Substitutions in a minibinder against a MarR-type protein

The target is a MarR-type helix-turn-helix domain protein from an alphaproteobacterium.

Target sequence: MVETFAAGLPADTNSANDFEQIDVGGELYQLMRLMRRYWHEGVASLELTGPQTIVLAGINTLGDGANQTELSQYTGIHKAPLACIIDQLEDKGYVERRLDPRDRRVRRIFATESVQELSPRMQLVTDGLNASLTKGVQQDDLQAVIRCIATMRENLLVALGETDSLSAREAELI

Starting binder, 65 residues: SKIPLYFLHDRREYQYEVAENVLSYKIKKAKERGDEELAKKLEEKKKKVEEEWKKFEEEFDKAMQ

A model of the two together, with the target as the first chain:
Amino acid sequence: MVETFAAGLPADTNSANDFEQIDVGGELYQLMRLMRRYWHEGVASLELTGPQTIVLAGINTLGDGANQTELSQYTGIHKAPLACIIDQLEDKGYVERRLDPRDRRVRRIFATESVQELSPRMQLVTDGLNASLTKGVQQDDLQAVIRCIATMRENLLVALGETDSLSAREAELI
Amino acid sequence: SKIPLYFLHDRREYQYEVAENVLSYKIKKAKERGDEELAKKLEEKKKKVEEEWKKFEEEFDKAMQ
Repeated sequence: MVETFAAGLPADTNSANDFEQIDVGGELYQLMRLMRRYWHEGVASLELTGPQTIVLAGINTLGDGANQTELSQYTGIHKAPLACIIDQLEDKGYVERRLDPRDRRVRRIFATESVQELSPRMQLVTDGLNASLTKGVQQDDLQAVIRCIATMRENLLVALGETDSLSAREAELI
Repeated sequence: SKIPLYFLHDRREYQYEVAENVLSYKIKKAKERGDEELAKKLEEKKKKVEEEWKKFEEEFDKAMQ
């Protein structure tokens, strides 16, 4: 007899009903809440707030010269509060606004060189989070967790109808 | 299913974090300009936003038990 879903099941059963009773999504969400809190406390030591790190990440992802409409759409922060957070980052010297030379009604957002000094300090916060998460976790268990997460991600991509062209290419890159 | 509550909590926490950040900055700027009336109004708004967040989080934590 082949057991397909051994985790969380009573020993020696073939039933998958126990998976339906395990709130995997809830466990993942509560872990994410703690990770977010850890991250925010870590970046506070750099005199940054969570929203400031989100806007910096958006600028890095979109690249220099993004306008506020693009940043608002990417970050999910409405334009008025976004403008305020950009002001804060300008006050700290991490970003600057420049007028578009072809259209002076458009302002574009640029990261300054001070962000380069910030990046390794933020990486230390990320490293601390990862070290704290994995403390006392055996290597084989950690690898099993990563495989489970990959399987769960693929299961949802299949259910959403997004797997045949994109996920196959991503899997081949491994 | 508690899944919709997880998504609601994520959205509300994000909105709260942004609002707290913006209000704190505007209070600082109002005080730097000597606009004590505005600073006091914004401080009251920030306290109300925080109270509403705490109430939401208490209700969420009860629902998760």

The site is mostly helical, running from target Asp23 and Tyr29, past Arg33, Arg36, His40 and Pro51, to Pro81, Gln88 and Asp91. Every structure and change in binding here is a computed prediction, unconfirmed by experiment. Each design makes substitutions in the parent, the best binder so far.

Q: Design 1 changes Glu13 to Tyr and Asn21 to Tyr. Glu13 forms a salt bridge with target Arg36; Asn21 hydrogen-bonds to target Thr49 and Gln88 and touches Pro51. Is association predicted to become less stable?

A: Yes, much less, and no reliable binding arrangement emerges. The lost charge pair or crowding at position 21 could be responsible.

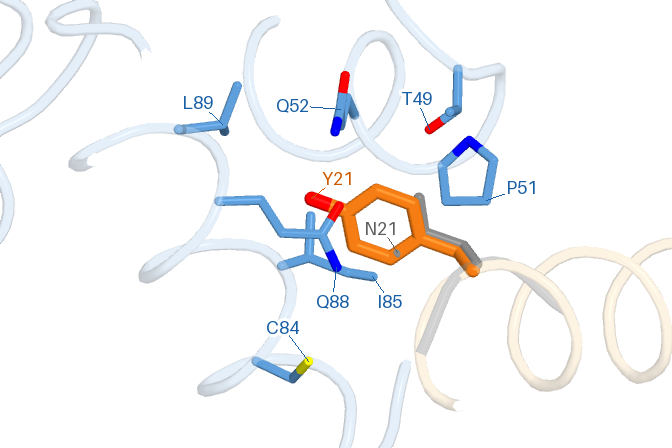
Asn21 to Tyr, overlaid on the parent's pose near target Thr49, Pro51 and Gln88, with the old side chain gray, the new orange and target residues blue. In every panel, a dashed line is a polar contact in that particular model; the text goes by what most predictions agree on, which may be fewer bonds.

Q: Design 2 changes Tyr14 to Gln and Val22 to Trp. Tyr14 contacts target Ile54, Ile77 and the Thr75 backbone; Val22 rests on target Pro81 and Cys84. What is the predicted effect on binding?

A: Strongly negative, with the binder's placement uncertain. Tryptophan may be too large for the space valine fills, though Gln14 could contribute.

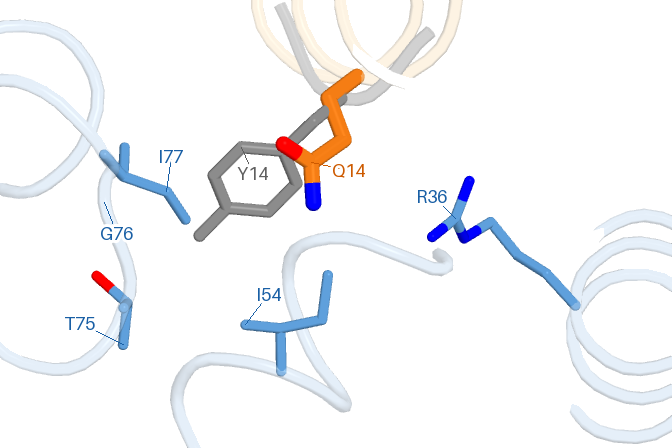
Tyr14 to Gln, near target Ile54, Thr75 and Ile77.

Q: Design 3 changes Glu13 to Lys, Asn21 to Ile and Phe60 to Gln. These residues meet target Arg36, the Thr49 and Gln88 patch, and Arg33, respectively. How does predicted affinity compare with the parent's?

A: It falls far short, without a dependable docking position. Lysine may repel target Arg36, and isoleucine's side chain cannot hydrogen-bond.

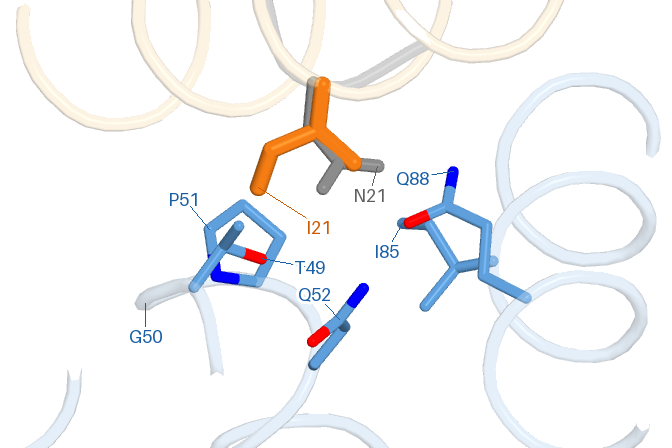
Asn21 to Ile, overlaid on the parent's pose near target Thr49, Gln52 and Gln88.

Q: Design 4 changes Tyr14 to Arg, Glu17 to Tyr and Asn21 to Asp. Tyr14 and Asn21 have their starting contacts; Glu17 hydrogen-bonds to target His40 and touches Pro51. How would you characterise the predicted outcome?

A: Improved binding, making this the parent. Tyr17 lies against target His40 and Pro51, and Asp21 adds target Gln52 to its hydrogen-bond partners, while Arg14 makes no lasting contact. Ring packing and a stronger hydrogen-bond acceptor plausibly help, but their shares are unknown.

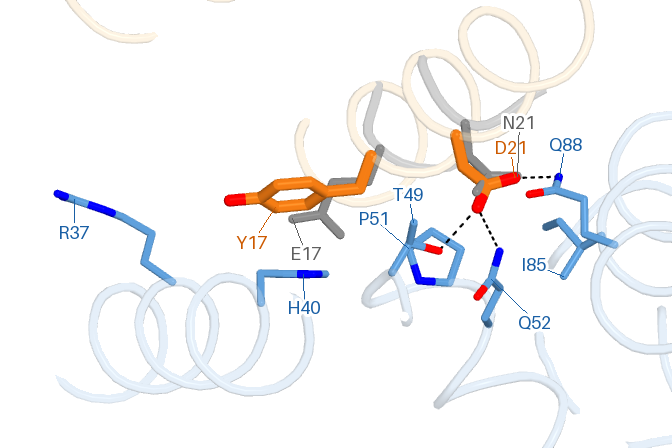
Asn21 to Asp and Glu17 to Tyr, near target His40, Thr49, Pro51, Gln52 and Gln88.

Q: Design 5 changes Asp10 to Leu and Val18 to Ile. Asp10 touches target Tyr29 and pairs with Arg36; Val18 sits among target Pro51, Ile77 and Pro81. Would this disrupt modelled binding?

A: No, it enhances it, and both substitutions carry forward. Leu10 leans on target Arg36 and keeps a backbone hydrogen bond to Tyr29, Ile18 retains valine's neighbours, and binder Arg14 now bonds to the target's Thr75 backbone. Extra nonpolar contact may outweigh the lost salt bridge.

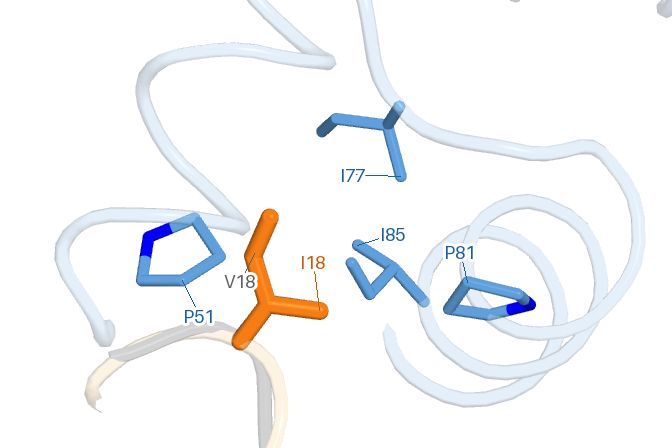
Val18 to Ile, near target Pro51, Ile77 and Pro81.

Q: Design 6 changes Ile3 to Pro and Leu10 to Phe. Ile3 has no regular target contact; Leu10 meets target Arg36 and Tyr29. Is the variant predicted to be at least as good as the parent?

A: Yes, it surpasses the parent and replaces it. Phe10 packs against both target Tyr29 and Arg36, a plausible benefit of a broad ring. Pro3 stays off the interface, and its contribution is unknown.

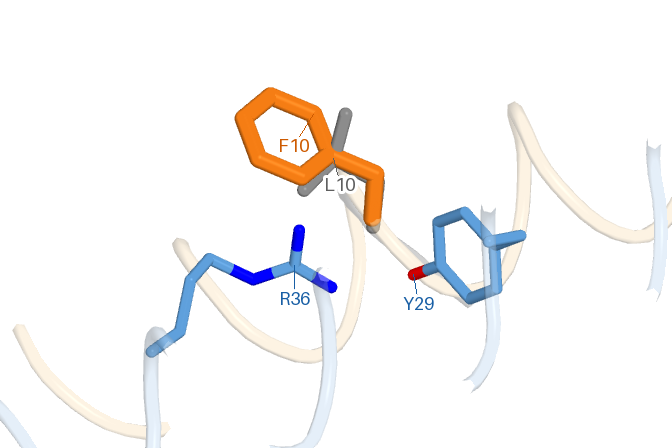
Leu10 to Phe, near target Tyr29 and Arg36.

Q: Design 7 changes Tyr17 to Ser and Asp21 to Ser. Tyr17 covers target His40 and Pro51; Asp21 bonds to target Thr49, Gln52 and Gln88. Does the modelled association become less stable?

A: Yes, much less. Ser17 loses target His40, and Ser21 loses Gln52 while keeping Thr49 and Gln88. Serine is probably too short to span these surfaces.

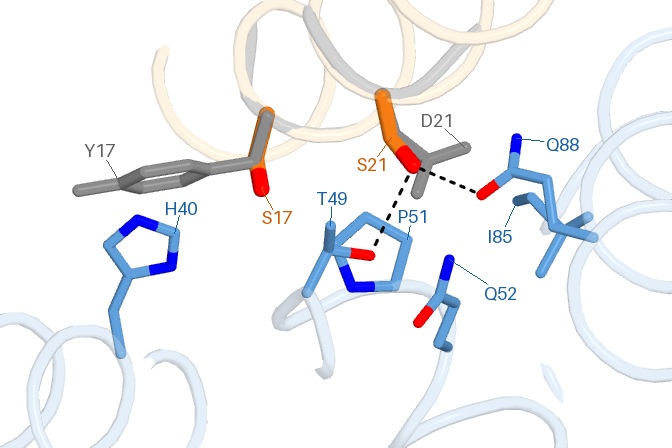
Asp21 to Ser and Tyr17 to Ser, near target His40, Thr49, Gln52 and Gln88.

Q: Design 8 changes Lys2 to Tyr and Tyr17 to Ser. Lys2 grazes target Asp23; Tyr17 covers target His40 and Pro51. What is the predicted effect?

A: Negative. Tyr2 finds no steady partner, Ser17 reaches only target Pro51, and binder His9 and Asp21 lose bonds to target Arg33 and Gln52, respectively. The milder decline than in design 7 suggests that Ser21 carried a cost there.

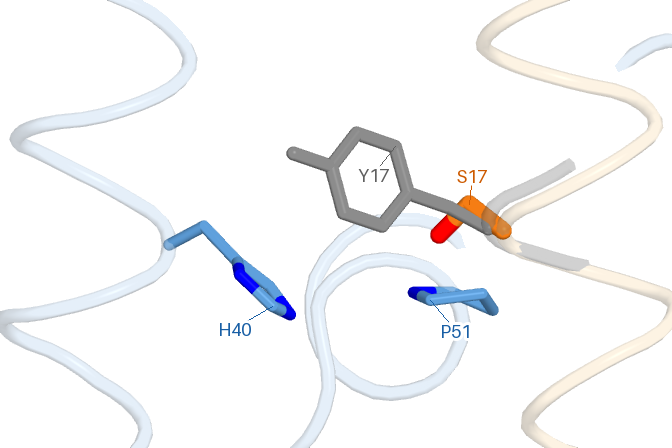
Tyr17 to Ser, near target His40 and Pro51.

Q: Design 9 changes Lys2 to Arg, Asp21 to Arg and Phe60 to Trp. Lys2 brushes target Asp23, Asp21 bonds within the target's Thr49 patch, and Phe60 contacts target Tyr29 and Arg33. How does predicted affinity compare?

A: It falls far below the parent's, and the complex cannot be modelled reliably. Arginine's length and reversed charge may not suit position 21, though the other substitutions could matter.

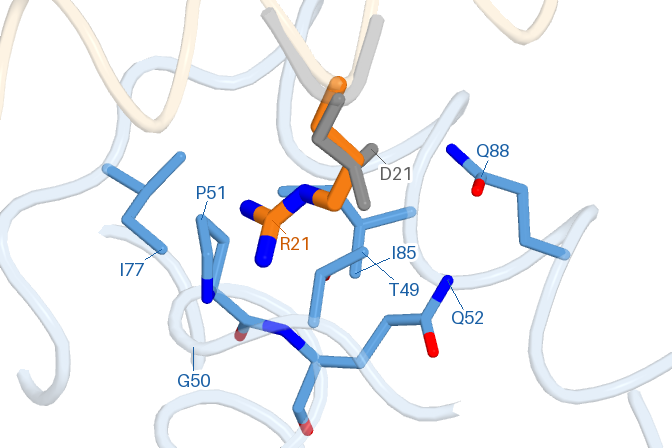
Asp21 to Arg, overlaid on the parent's pose near target Thr49, Gln52 and Gln88.

Q: Design 10 changes Tyr6 to Val, Arg14 to Gln and Glu57 to Phe. Tyr6 lies over target Gly25, Gly26 and Tyr29 and bonds to Asp23; Arg14 bonds to the target's Thr75 backbone; Glu57 pairs with target Arg33. What is the computed outcome?

A: Severely impaired binding. Val6 keeps only target Tyr29, Gln14 just grazes Arg36, and Phe57 touches Arg33 without a salt bridge. The polar losses probably add up.

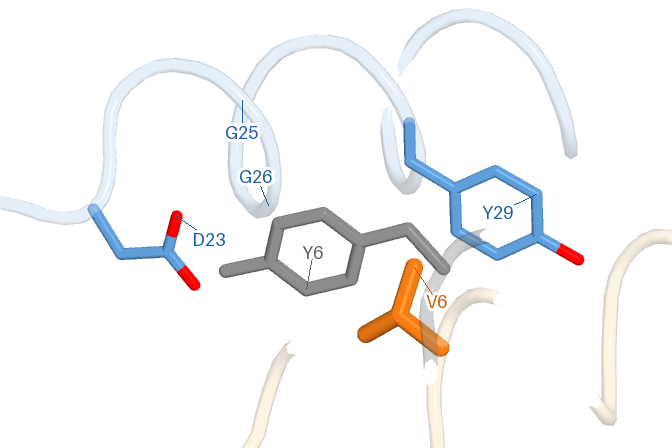
Tyr6 to Val, near target Asp23, Gly25, Gly26 and Tyr29.

Q: Design 11 changes Ser1 to Trp and His9 to Val. Ser1 has no stable contact; His9 both packs and hydrogen-bonds with target Tyr29 and Arg33. Is binding expected to be disrupted?

A: Yes, severely, leaving no trustworthy pose. Valine's side chain cannot supply histidine's hydrogen bonds, a likely cause, although Trp1 is not ruled out.

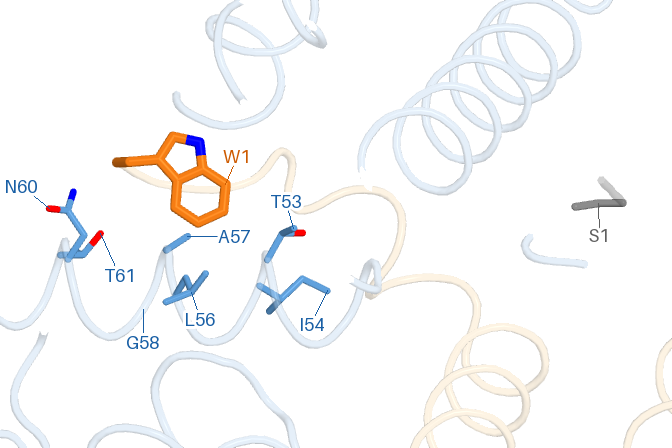
Ser1 to Trp, overlaid on the parent's pose near target Ile54, Ala57 and Thr61.

Q: Design 12 changes Tyr6 to Val and Phe60 to Tyr. Tyr6 contacts target Asp23, Gly25, Gly26 and Tyr29; Phe60 rests on target Tyr29 and Arg33. Is it predicted to bind at least as well as the parent?

A: No, it falls short. Tyr60 gains a hydrogen bond to target Gln30 but leaves Tyr29, while Val6 touches only Tyr29. Glycines leave an open surface that a ring probably covers better than valine.

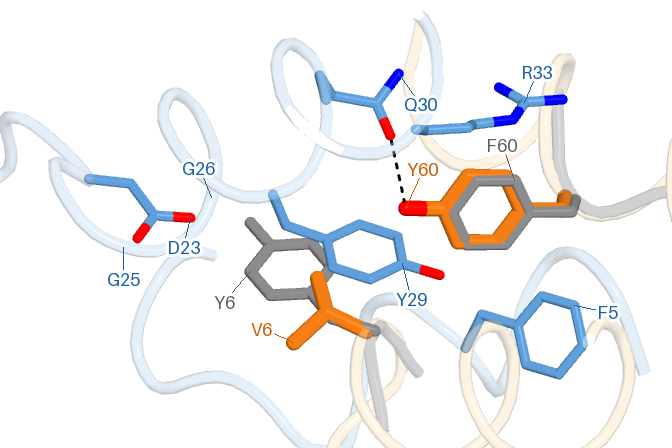
Phe60 to Tyr and Tyr6 to Val, near target Asp23, Gly26, Tyr29, Gln30 and Arg33.

Q: Design 13 changes Phe10 to Ala and Tyr17 to Met. Phe10 contacts target Tyr29 and Arg36; Tyr17 contacts target His40 and Pro51. Does predicted stability of the association drop?

A: No, it is about the same, and the parent stays. Met17 keeps both of tyrosine's partners, Ala10 keeps target Tyr29, and binder Asp21 loses its bond to target Gln52. Neither ring seems essential, although opposing effects could be cancelling.

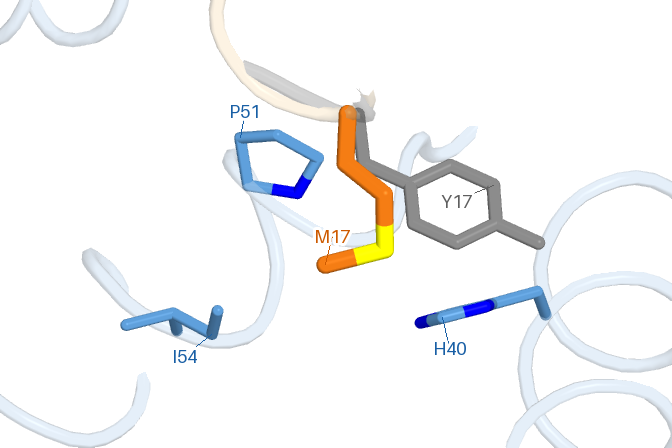
Tyr17 to Met, near target His40 and Pro51.

Q: Design 14 changes Tyr17 to Leu and Tyr25 to Leu. Tyr17 meets target His40 and Pro51; Tyr25 lies along target Cys84, Asp87 and Gln88 and bonds to Asp91. What is the predicted effect?

A: Strongly negative, with no convincing bound position. Since methionine appears tolerated at 17, suspicion falls on losing Tyr25's ring and hydroxyl, though branched Leu17 may also fit poorly.

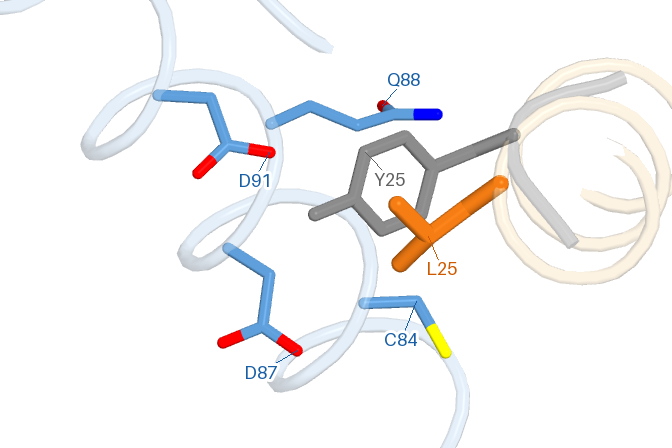
Tyr25 to Leu, near target Cys84, Asp87, Gln88 and Asp91.

Q: Design 15 changes His9 to Asp, Asp21 to His and Glu57 to Gln. His9 bonds to target Tyr29 and Arg33, Asp21 to target Thr49, Gln52 and Gln88, and Glu57 pairs with target Arg33. How does expected affinity compare with the parent's?

A: It falls far short, and the binding mode is unresolved. His21 may be too bulky and Gln57 cannot form a salt bridge, but no single cause is isolated.

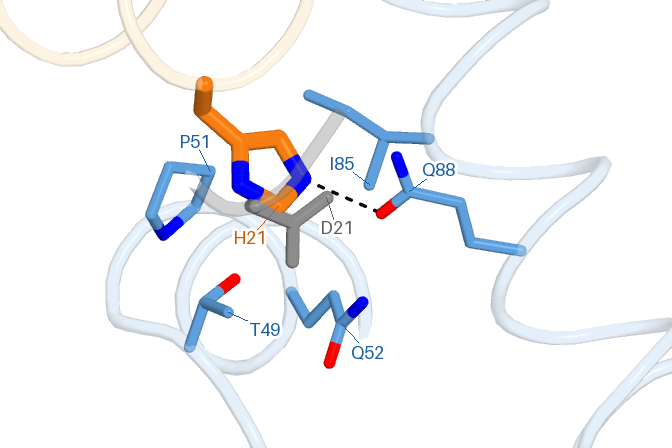
Asp21 to His, near target Thr49, Gln52 and Gln88.

Q: Design 16 changes Ser1 to Asp, Tyr6 to Arg and Asp61 to Leu. Ser1 is off the interface, Tyr6 covers the target's Asp23 to Tyr29 surface, and Asp61 pairs with target Arg33. How would you describe predicted binding?

A: Greatly impaired. Asp1 stays free, and Arg6 forms a salt bridge with target Asp23 but leaves Gly25. Leu61 scarcely reaches target Arg33, which also loses binder Phe60's packing and His9's hydrogen bond. The new charge pair apparently cannot offset those losses.

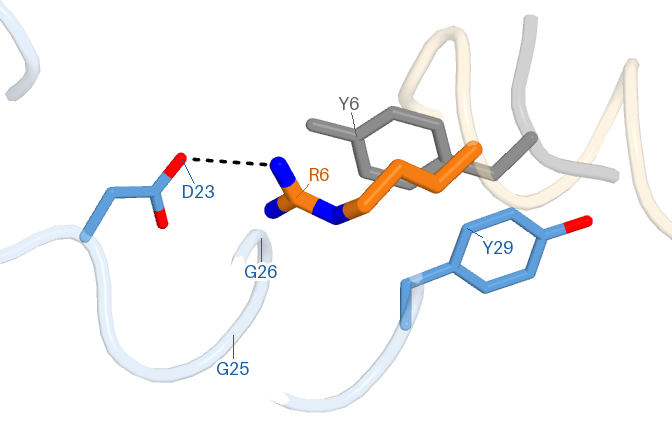
Tyr6 to Arg, near target Asp23, Gly26 and Tyr29.

Q: Design 17 changes Lys2 to Leu and Ile18 to Val. Lys2 skims target Asp23; Ile18 sits among target Pro51, Ile77 and Pro81. Would modelled binding be disrupted?

A: Yes, it weakens. Leu2 has no steady contact and Val18 keeps the same partners, so the contacts explain little. Isoleucine may fill the space better, consistent with design 5.

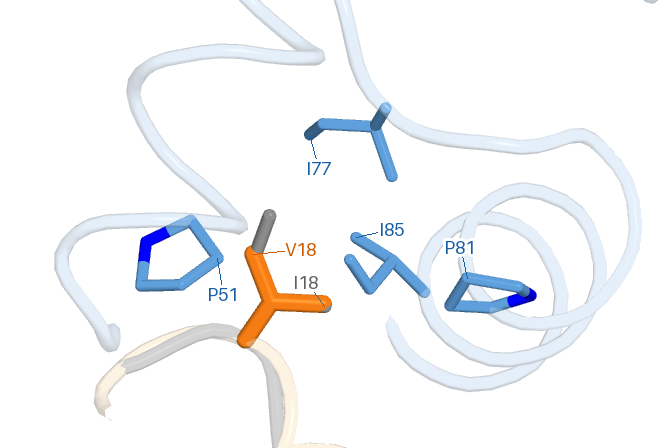
Ile18 to Val, near target Pro51, Ile77 and Pro81.

Q: Design 18 changes Ile18 to Leu and Phe60 to Trp. Ile18 touches target Pro51, Ile77 and Pro81; Phe60 touches target Tyr29 and Arg33. Is it predicted to at least match the parent?

A: No, it falls far short. Leu18 loses target Pro81, while Trp60 adds Gln30. Leucine's different branching may fit poorly, or tryptophan may crowd the interface.

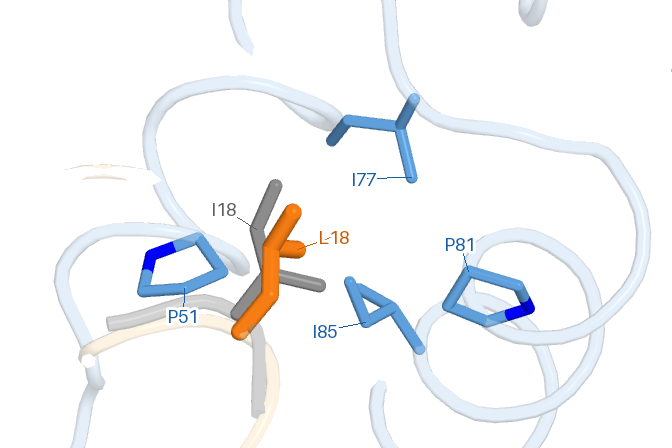
Ile18 to Leu, near target Pro51, Ile77 and Pro81.

Q: Design 19 changes Tyr25 to Arg and Met64 to Gln. Tyr25 contacts target Cys84, Asp87, Gln88 and Asp91; Met64 brushes target Gly26 and Gln30. Is association predicted to become less stable?

A: Yes, much less, and no reliable pose is found. Despite the nearby target aspartates, arginine may be a poor replacement for a flat ring; Gln64's share is unknown.

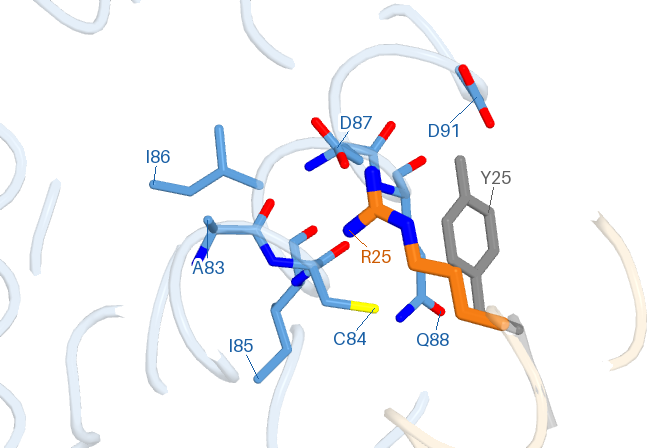
Tyr25 to Arg, overlaid on the parent's pose near target Cys84, Asp87, Gln88 and Asp91.

The best overall is design 6, predicted to bind far better than the start, with a confidently modelled interface. It carries Pro3, Phe10, Arg14, Tyr17, Ile18 and Asp21.

Final sequence: SKPPLYFLHFRRERQYYIAEDVLSYKIKKAKERGDEELAKKLEEKKKKVEEEWKKFEEEFDKAMQ

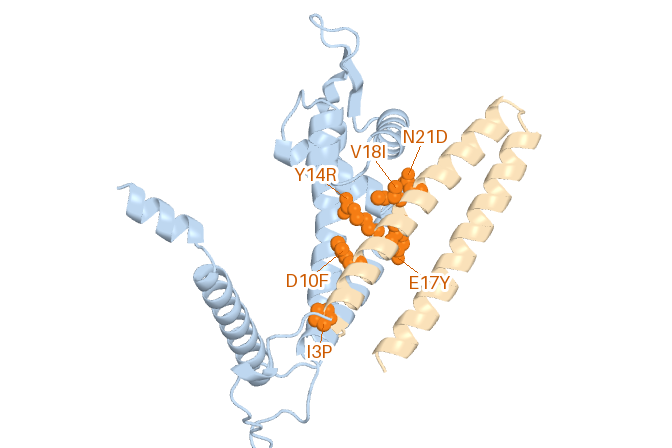
The final complex, with the target pale blue, the binder pale orange and side chains that differ from the start as orange spheres.

Because substitutions come in groups, preferences at single positions are inferences. The predictions favor a first helix with tyrosine at 6 over the target's glycines, histidine at 9 against target Tyr29 and Arg33, and tyrosine at 25 reaching target Asp91. They favor isoleucine at 18 and valine at 22 around target Pro81, and a compact hydrogen-bond acceptor, preferably aspartate, at 21 among target Thr49, Gln52 and Gln88. Position 17 suits tyrosine or methionine spanning target His40 and Pro51, while 10 accepts nonpolar side chains of varied size. Binder Glu13 is best kept opposite target Arg36, and Glu57, Phe60 and Asp61 around target Arg33.

The predictions disfavor bulk or positive charge at 21, serine at 17, replacing the rings at 6, 9 or 25, tryptophan at 22 or 60, and removing the acids at 13, 57 or 61 that face the target's arginines.